# Side-chain swaps in an antibody against a WYL domain-containing protein

A phenylalanine on one of the target's strands lay against the antibody's heavy-chain loops, in a site otherwise rich in arginine and lysine. The target was a WYL domain-containing protein from Bacillales, and the binder was an antibody Fv. All structures and binding effects described here came from computation, not experiment.

Target sequence: MSPVNIEKYVGRKAEIIYQDSKGNFTKRRVSVYSVRDGQVRVLDWGKKSFRTLKEERILSALPFVGRTG

Starting Fv: VH: QVHLVQSGSELKKPGASVKVSCKASGYTFTDVPMKWVRQAPGQGLEWMGWIYPKVGDPAYAQGFTGRFVFSLDTSVDTAFLEISSLKTEDTGIYYCATNDDPDYDDDDDYGNELRVWGRGTLVTVSS VL: QSVLTQPPSASGTPGQSVNISCSGSSSNIGSNYVYWYQQLPGTAPKLLIYRTSSRPSGVPDRFSGSKSDTSASLAISGLRSEDEADYYCATNGNSDGSILFGGGTKLTVL

Computed backbone of the complex, before any changes:
């Protein structure tokens, strides 16, 4: 069980370490919109699209404030 | 059964305002964004932007950042589009749409497909 | 590049096959899934193809999608008169959460 409380990031930006379904660890920058039933709804900055992540696969989260131009 | 029920047609004069509603049912309204698409008469689909219930500011496509306002009332699962200072070029059909169940594998490149559409609200702006 | 180019029209006869193309760029079609929407006259658009080649429940298998490099194609085999509609390709847009639509193709079944 990850100690990460992703619910604290609802309405905020985070940089996360995420374990994909193939077992690879990926770093993602996301805006977090909701957490329900183990599902985390985000806007993934790299994909520029909404994604559903599994809460159990979020291994770490740090606050993220992207540089704005 | 997921449904998006939109308000009826509007006939307006230039300079007036209009507020189009989109009532959602059959899914958890606060789980996904509501998206808006315009279609001018005889023209293609035009992306307007999205609003996520309870969280953050709406996002507007270029060209829709002024007179167009997305809003929500989560107590009745309803999204709204308000257009102020109407112009004749605002004439068109305004659709709400969403993806009510994006059960995607995180390894795939997820897109923003619109699985459920309202039937559209025709707004006619004529002097 | 933010523009998806479709032919403005296409035609075929009942039973024939037709392809509708959608040309984009490496930053849109080349990097993202492609979606297709069917819009029957006087109705709202309907999702026809998602994830480039998948069909929602209820869409017949005579509709198929594919992509290669920066272009996508919707194939319709066994054309029927009820296939007469406008068809739009779409993919992820340039802004977060946005959608880029093609200009649409009016399919006539003669």

HC and LC mark the antibody's heavy and light chains, and residues without either label belong to the target, such as that phenylalanine, F50. Numbering runs sequentially along each chain.

## HC T28I and LC D96F

HC T28, in CDR-H1, rested against target R36, and LC D96, in CDR-L3, against L43. Predicted affinity was higher than that of the starting Fv, and this design became the running best.

HC I28 still met R36, while LC F96 spread across L43, W45, K48 and T68. A largely nonpolar patch plausibly suited an uncharged side chain better than aspartate, although neither swap was tested alone.

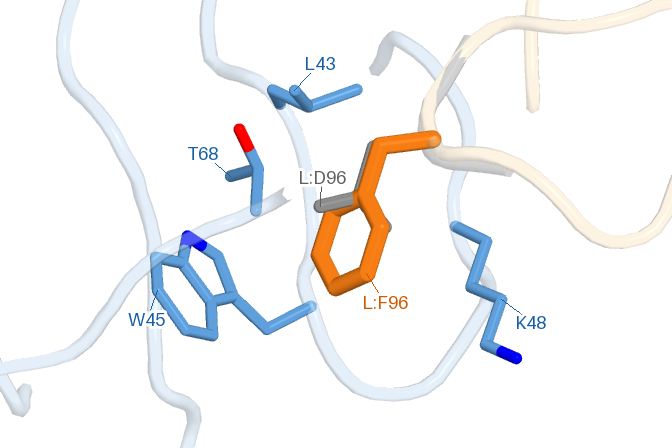
LC D96F, with the old side chain gray, the new one orange, and target L43, W45, K48 and T68 blue. Dashes in these pictures mark polar contacts in a single prediction; the description keeps to bonds found in a majority of the models.

## HC D101R/Y104D/G111T/N112R

In CDR-H3, HC D101 formed a salt bridge with R41, HC Y104 lay on Q39 and T52, HC G111 grazed F50, and HC N112 touched S49. The swaps appeared to compromise predicted binding severely.

No reliable pose emerged to explain the loss. Added arginines may have been repelled by the basic site.

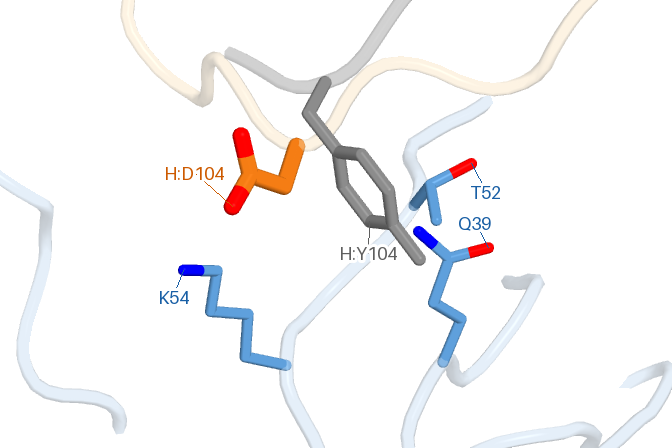
HC Y104D beside target Q39, T52 and K54.

## HC D101N/D106E/G111S and LC F96W

HC D101 paired with R41, and HC D106 with R57 while also touching S21. HC G111 skimmed F50, and LC F96 covered the L43 patch. This variant was expected to lose affinity and was set aside.

HC N101 made a hydrogen bond in place of the salt bridge, HC E106 kept R57 but left S21, and LC W96 missed T68. Weaker charge pairing with R41 was one possible cause.

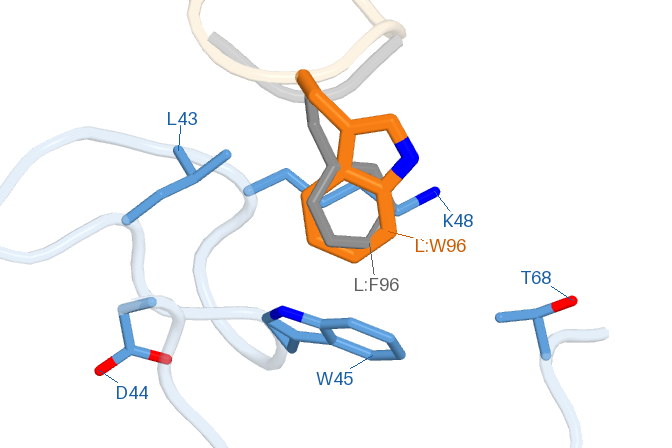
LC F96W among target L43, W45, K48 and T68.

## HC Y52F/V55K

In CDR-H2, HC Y52 lay against Y33 and F50 and hydrogen-bonded to S34, while HC V55 leaned on Y33. According to the structural model, the swaps greatly decreased binding.

HC F52 kept the aromatic contacts and reached R41 but had no hydroxyl for S34. HC K55 scarcely met Y33, and HC W50 parted from L43, suggesting a looser fit for the loop.

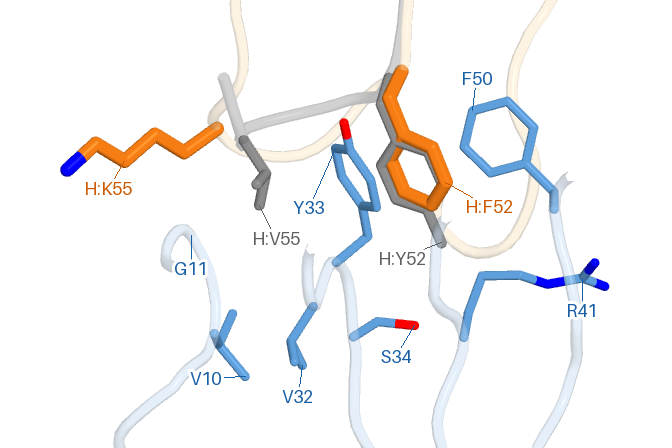
HC Y52F/V55K near target Y33, S34, R41 and F50.

## HC D107E/N112F

HC D107 formed a salt bridge with R28 while pressed against the like-charged D20, and HC N112 touched S49. The prediction for this pair was sharply reduced binding.

The complex could not be modelled with confidence. A phenyl ring may have been too bulky beside S49, but no contacts were available to confirm this.

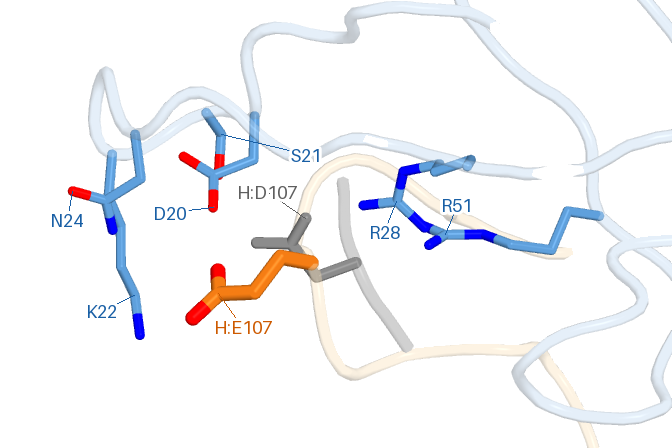
HC D107E with target D20, S21, R28 and R51.

## HC D106W/N112H

HC D106 engaged S21 and R57, and HC N112 again sat against S49. Putting rings at both positions worsened computed binding considerably.

HC H112 retained S49, but HC W106 lost the salt bridge and only brushed T52 and K54. HC W50 also left Y33 and L43, so the disturbance seemed to spread beyond CDR-H3.

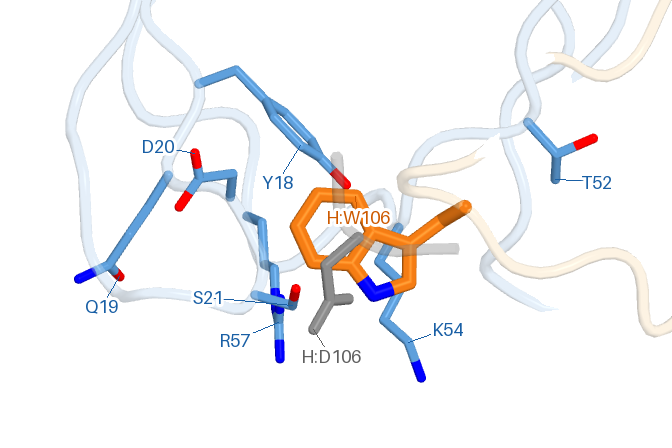
HC D106W near target S21, T52, K54 and R57, with the old binder laid onto the new pose.

## HC V32Y/K54R/V55T/N112S

HC V32, in CDR-H1, hardly reached R41, and HC K54 had no lasting partner. HC V55 touched Y33, and HC N112 touched S49. Modelled affinity was higher than that of the running best, and all four swaps were carried forward.

The pose shifted. HC Y32 lay along R41, and HC T55 met G11 and Y33. HC R54 reached V10 and hydrogen-bonded to the Y33 backbone, despite the nearby positive charge of R36. HC S112 made no stable contact, while HC P102 gained a backbone hydrogen bond to R41 and HC D106 bonded to Y18. The added contacts, perhaps helped by a smaller residue at HC 112, apparently outweighed losses such as the bond from HC Y52 to S34. No single swap could be credited.

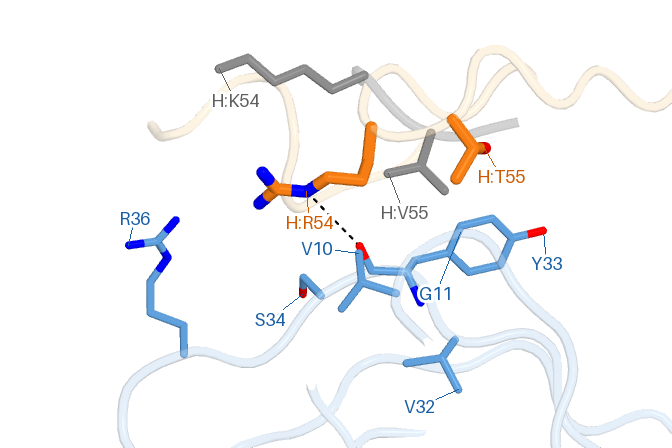
HC K54R/V55T beside target V10, G11, Y33 and R36.

## HC D107E and LC N92Q

HC D107 now formed salt bridges with R28 and R51, bonded through its backbone to R51 and T52, and touched L53. LC N92 grazed S49. The swaps appeared neutral for predicted binding and were not kept.

HC E107 retained only the backbone bond to R51. However, HC D106 took over the pairing with R28, and LC Q92 met S49 and bonded to the K47 backbone. These gains probably offset the losses.

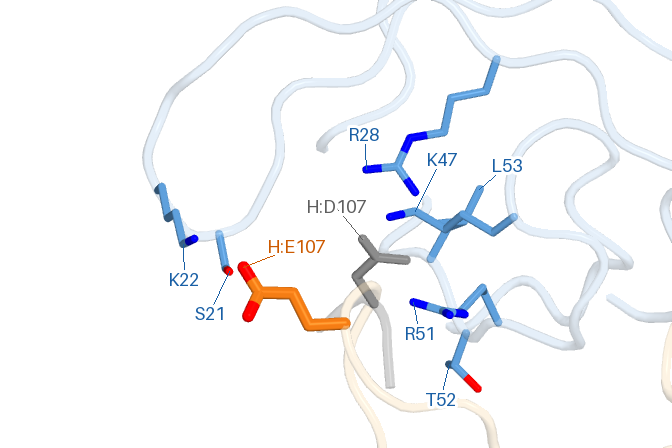
HC D107E among target R28, R51, T52 and L53.

## HC Y52T and LC G97A

HC Y52 rested on Y33 and F50, and LC G97 shared a backbone hydrogen bond with K48. The variant was predicted to lose affinity.

HC T52 kept both partners, and LC A97 kept its bond while adding F50, so the contacts did not explain the decline. Threonine may simply have covered the target's rings less fully than tyrosine.

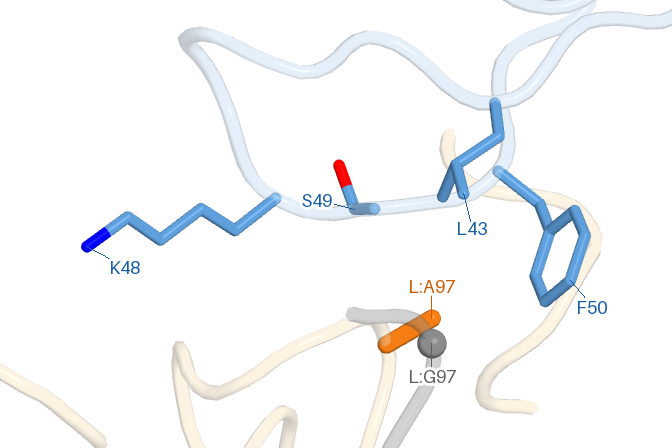
LC G97A next to target L43, K48, S49 and F50.

## HC Y104L/D106N/D107T and LC S95A

HC Y104 lay on T52, HC D106 held Y18 and R57, and HC D107 paired with R28 and R51. LC S95 just reached K48. In the structural model, these swaps decreased binding.

HC N106 had no consistent partner, and the other new side chains made only glancing contact. HC D108 picked up R28, but its backbone bond to T52 vanished, as did that from HC Y110 to F50. Removing two negative charges likely loosened the loop from this arginine-rich surface.

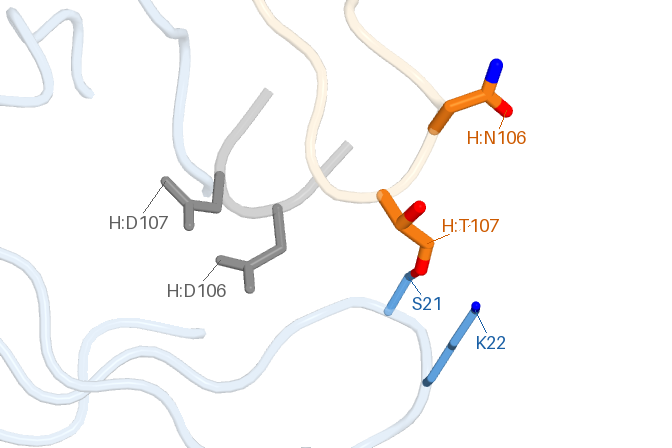
HC D106N/D107T near target S21 and K22, with the old binder superimposed on the new pose.

## HC R54F/D57M

HC R54 contacted V10 and the Y33 backbone, whereas HC D57, also in CDR-H2, had no settled contact. Here the prediction was a large reduction in binding.

No trustworthy pose was obtained. Phenylalanine could not have supplied arginine's side-chain hydrogen bonding, but the cause remained uncertain.

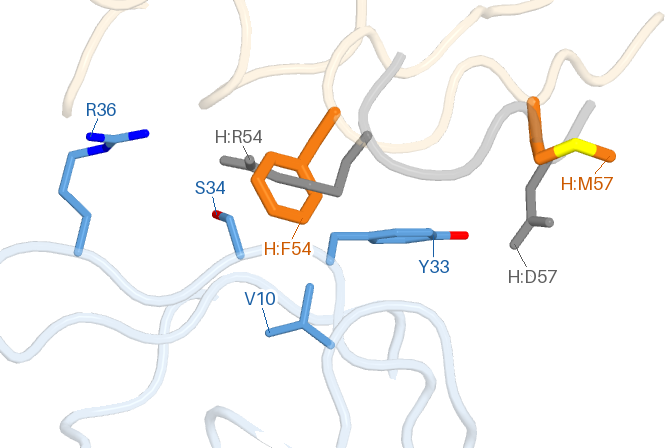
HC R54F/D57M with target V10, Y33, S34 and R36.

## HC Y32D/P33L/D103L/D107Y

HC Y32 lay against R41 and HC P33 against F50. HC D103 brushed Q39, and HC D107 bridged R28 and R51. Together, the swaps made computed binding far worse.

The antibody's placement became uncertain, leaving no contacts to interpret. Disturbing the packing around F50 and R41 while removing salt bridges may have cost too many supports at once.

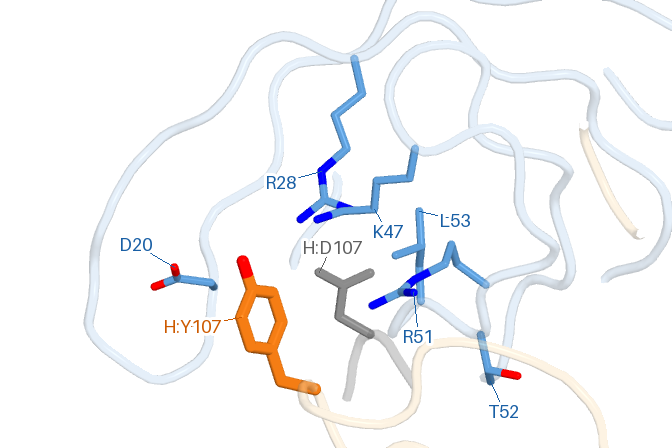
HC D107Y near target R28, R51, T52 and L53, with the variant laid onto the earlier pose.

## HC D31Y/Y52F/D106F/G111R

HC D31 formed a salt bridge with R36, as HC D106 did with R57. HC Y52 touched Y33 and F50, and HC G111 skimmed F50. Predicted affinity was much lower than that of the running best.

Again there was no dependable pose. Losing two acids and adding an arginine plausibly spoiled the charge match with the target.

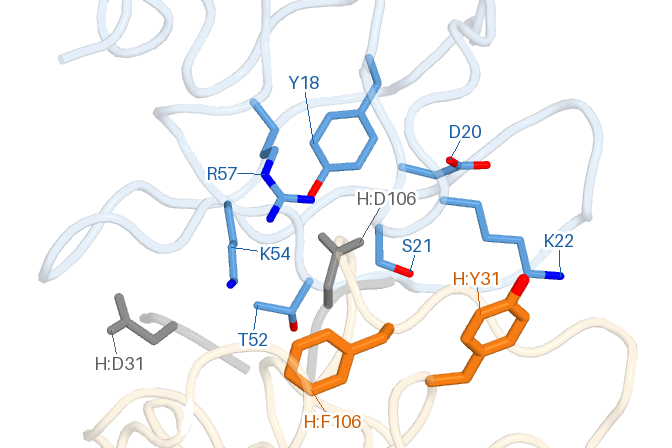
HC D31Y/D106F, shown with target Y18, D20, K54 and R57.

## HC D108E and LC F96N

HC D108 bonded backbone to backbone with T52, and LC F96 covered L43, W45, K48 and T68. The swaps appeared to leave modelled binding about the same, and the running best stood.

HC E108 preserved the bond, which needed no side-chain atoms. LC N96 touched only L43, and HC D106 lost its salt bridge to R57. Unless the glutamate compensated, neither that bridge nor the broad reach of LC F96 seemed essential.

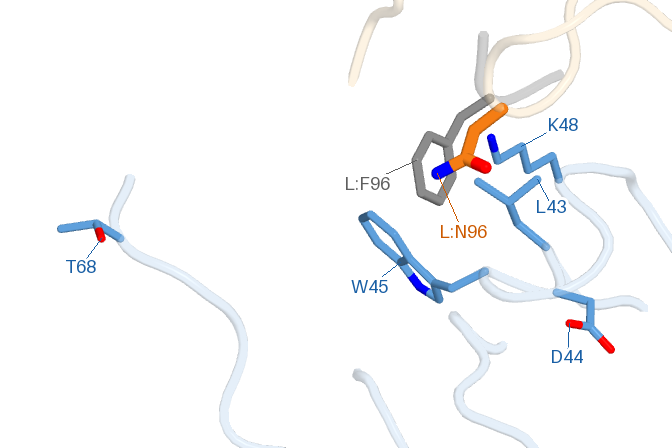
LC F96N beside target L43, W45, K48 and T68.

## HC D107Y/Y110G

HC D107 paired with R28 and R51. HC Y110 nestled among R41, F50, R51 and T52 and shared a backbone bond with F50. The variant was expected to lose affinity.

HC Y107 kept only a backbone bond to R51, HC G110 made faint contacts, and HC D108 lost its bond to T52. Lost charge, lost ring packing and glycine's flexibility could each have weakened the hold on this strand.

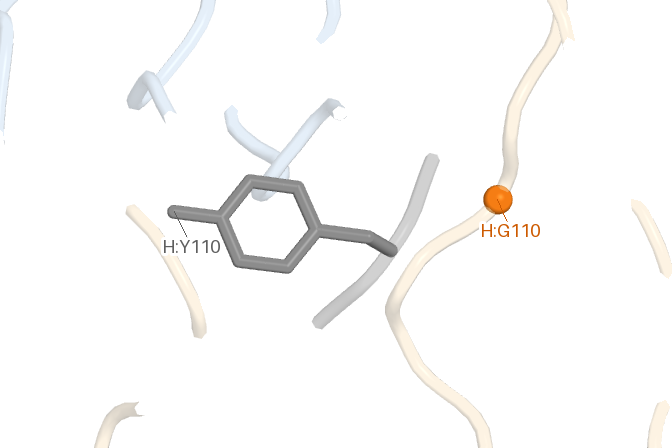
HC Y110G, with the old binder laid onto the new pose and no target residue near enough to draw.

## HC Y104Q/D107I/Y110S and LC G97A

HC Y104 rested on T52, HC D107 engaged R28 and R51, HC Y110 lay along the F50 strand, and LC G97 bonded to the K48 backbone. According to the model, binding decreased steeply.

HC Q104 scarcely reached T52, and HC I107 found no steady partner. HC S110 bonded to the F50 backbone but lacked the ring's packing, while LC A97 kept its bond and added F50. Backbone bonds from HC P102 and HC D108 also disappeared, suggesting that much of CDR-H3 had loosened.

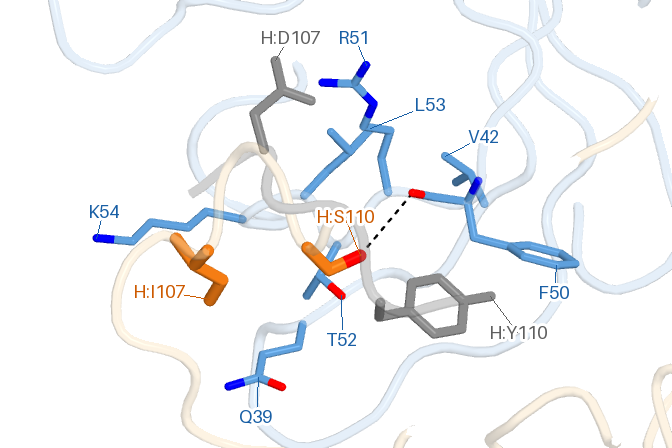
HC D107I/Y110S near target F50, R51, T52 and L53.

## The final design and the target's preferences

The best design overall combined HC T28I/V32Y/K54R/V55T/N112S with LC D96F. It was predicted to bind far better than the starting Fv, through a confidently modelled interface.

Final Fv: VH: QVHLVQSGSELKKPGASVKVSCKASGYIFTDYPMKWVRQAPGQGLEWMGWIYPRTGDPAYAQGFTGRFVFSLDTSVDTAFLEISSLKTEDTGIYYCATNDDPDYDDDDDYGSELRVWGRGTLVTVSS VL: QSVLTQPPSASGTPGQSVNISCSGSSSNIGSNYVYWYQQLPGTAPKLLIYRTSSRPSGVPDRFSGSKSDTSASLAISGLRSEDEADYYCATNGNSFGSILFGGGTKLTVL

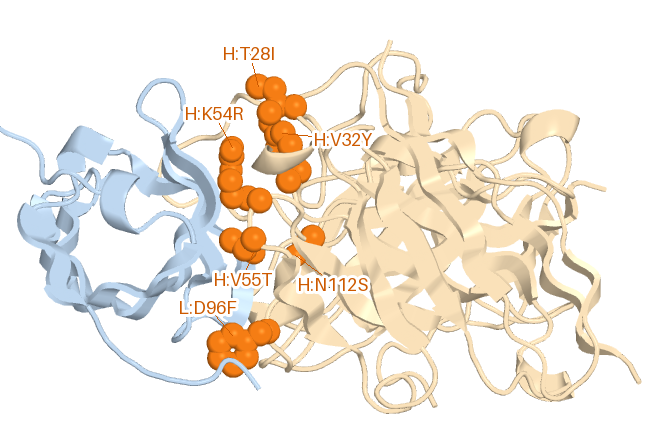
The whole final complex, with the target pale blue, the binder pale orange and side chains that differ from the start as orange spheres.

The predictions favored acidic side chains facing the target's arginines: HC D31 at R36, HC D106 near R57, and HC D107 at R28 and R51. Glutamate was tolerated at HC 108, and at HC 107 in one of two settings. They also favored rings around Y33, R41, F50 and T52, supplied by HC Y32, HC P33, HC W50, HC Y52, HC Y104 and HC Y110. Backbone bonds from CDR-H3 and LC G97 fastened the antibody along the F50 strand.

At the edges, the preferred combination had isoleucine at HC 28, arginine at HC 54, threonine at HC 55, a small residue at HC 112 and an uncharged one, not necessarily aromatic, at LC 96. The predictions argued against removing the CDR-H3 acids, adding arginine to that loop, replacing the interface tyrosines or enlarging HC 112. Because every design combined swaps, these preferences were better supported as a pattern than at any one position.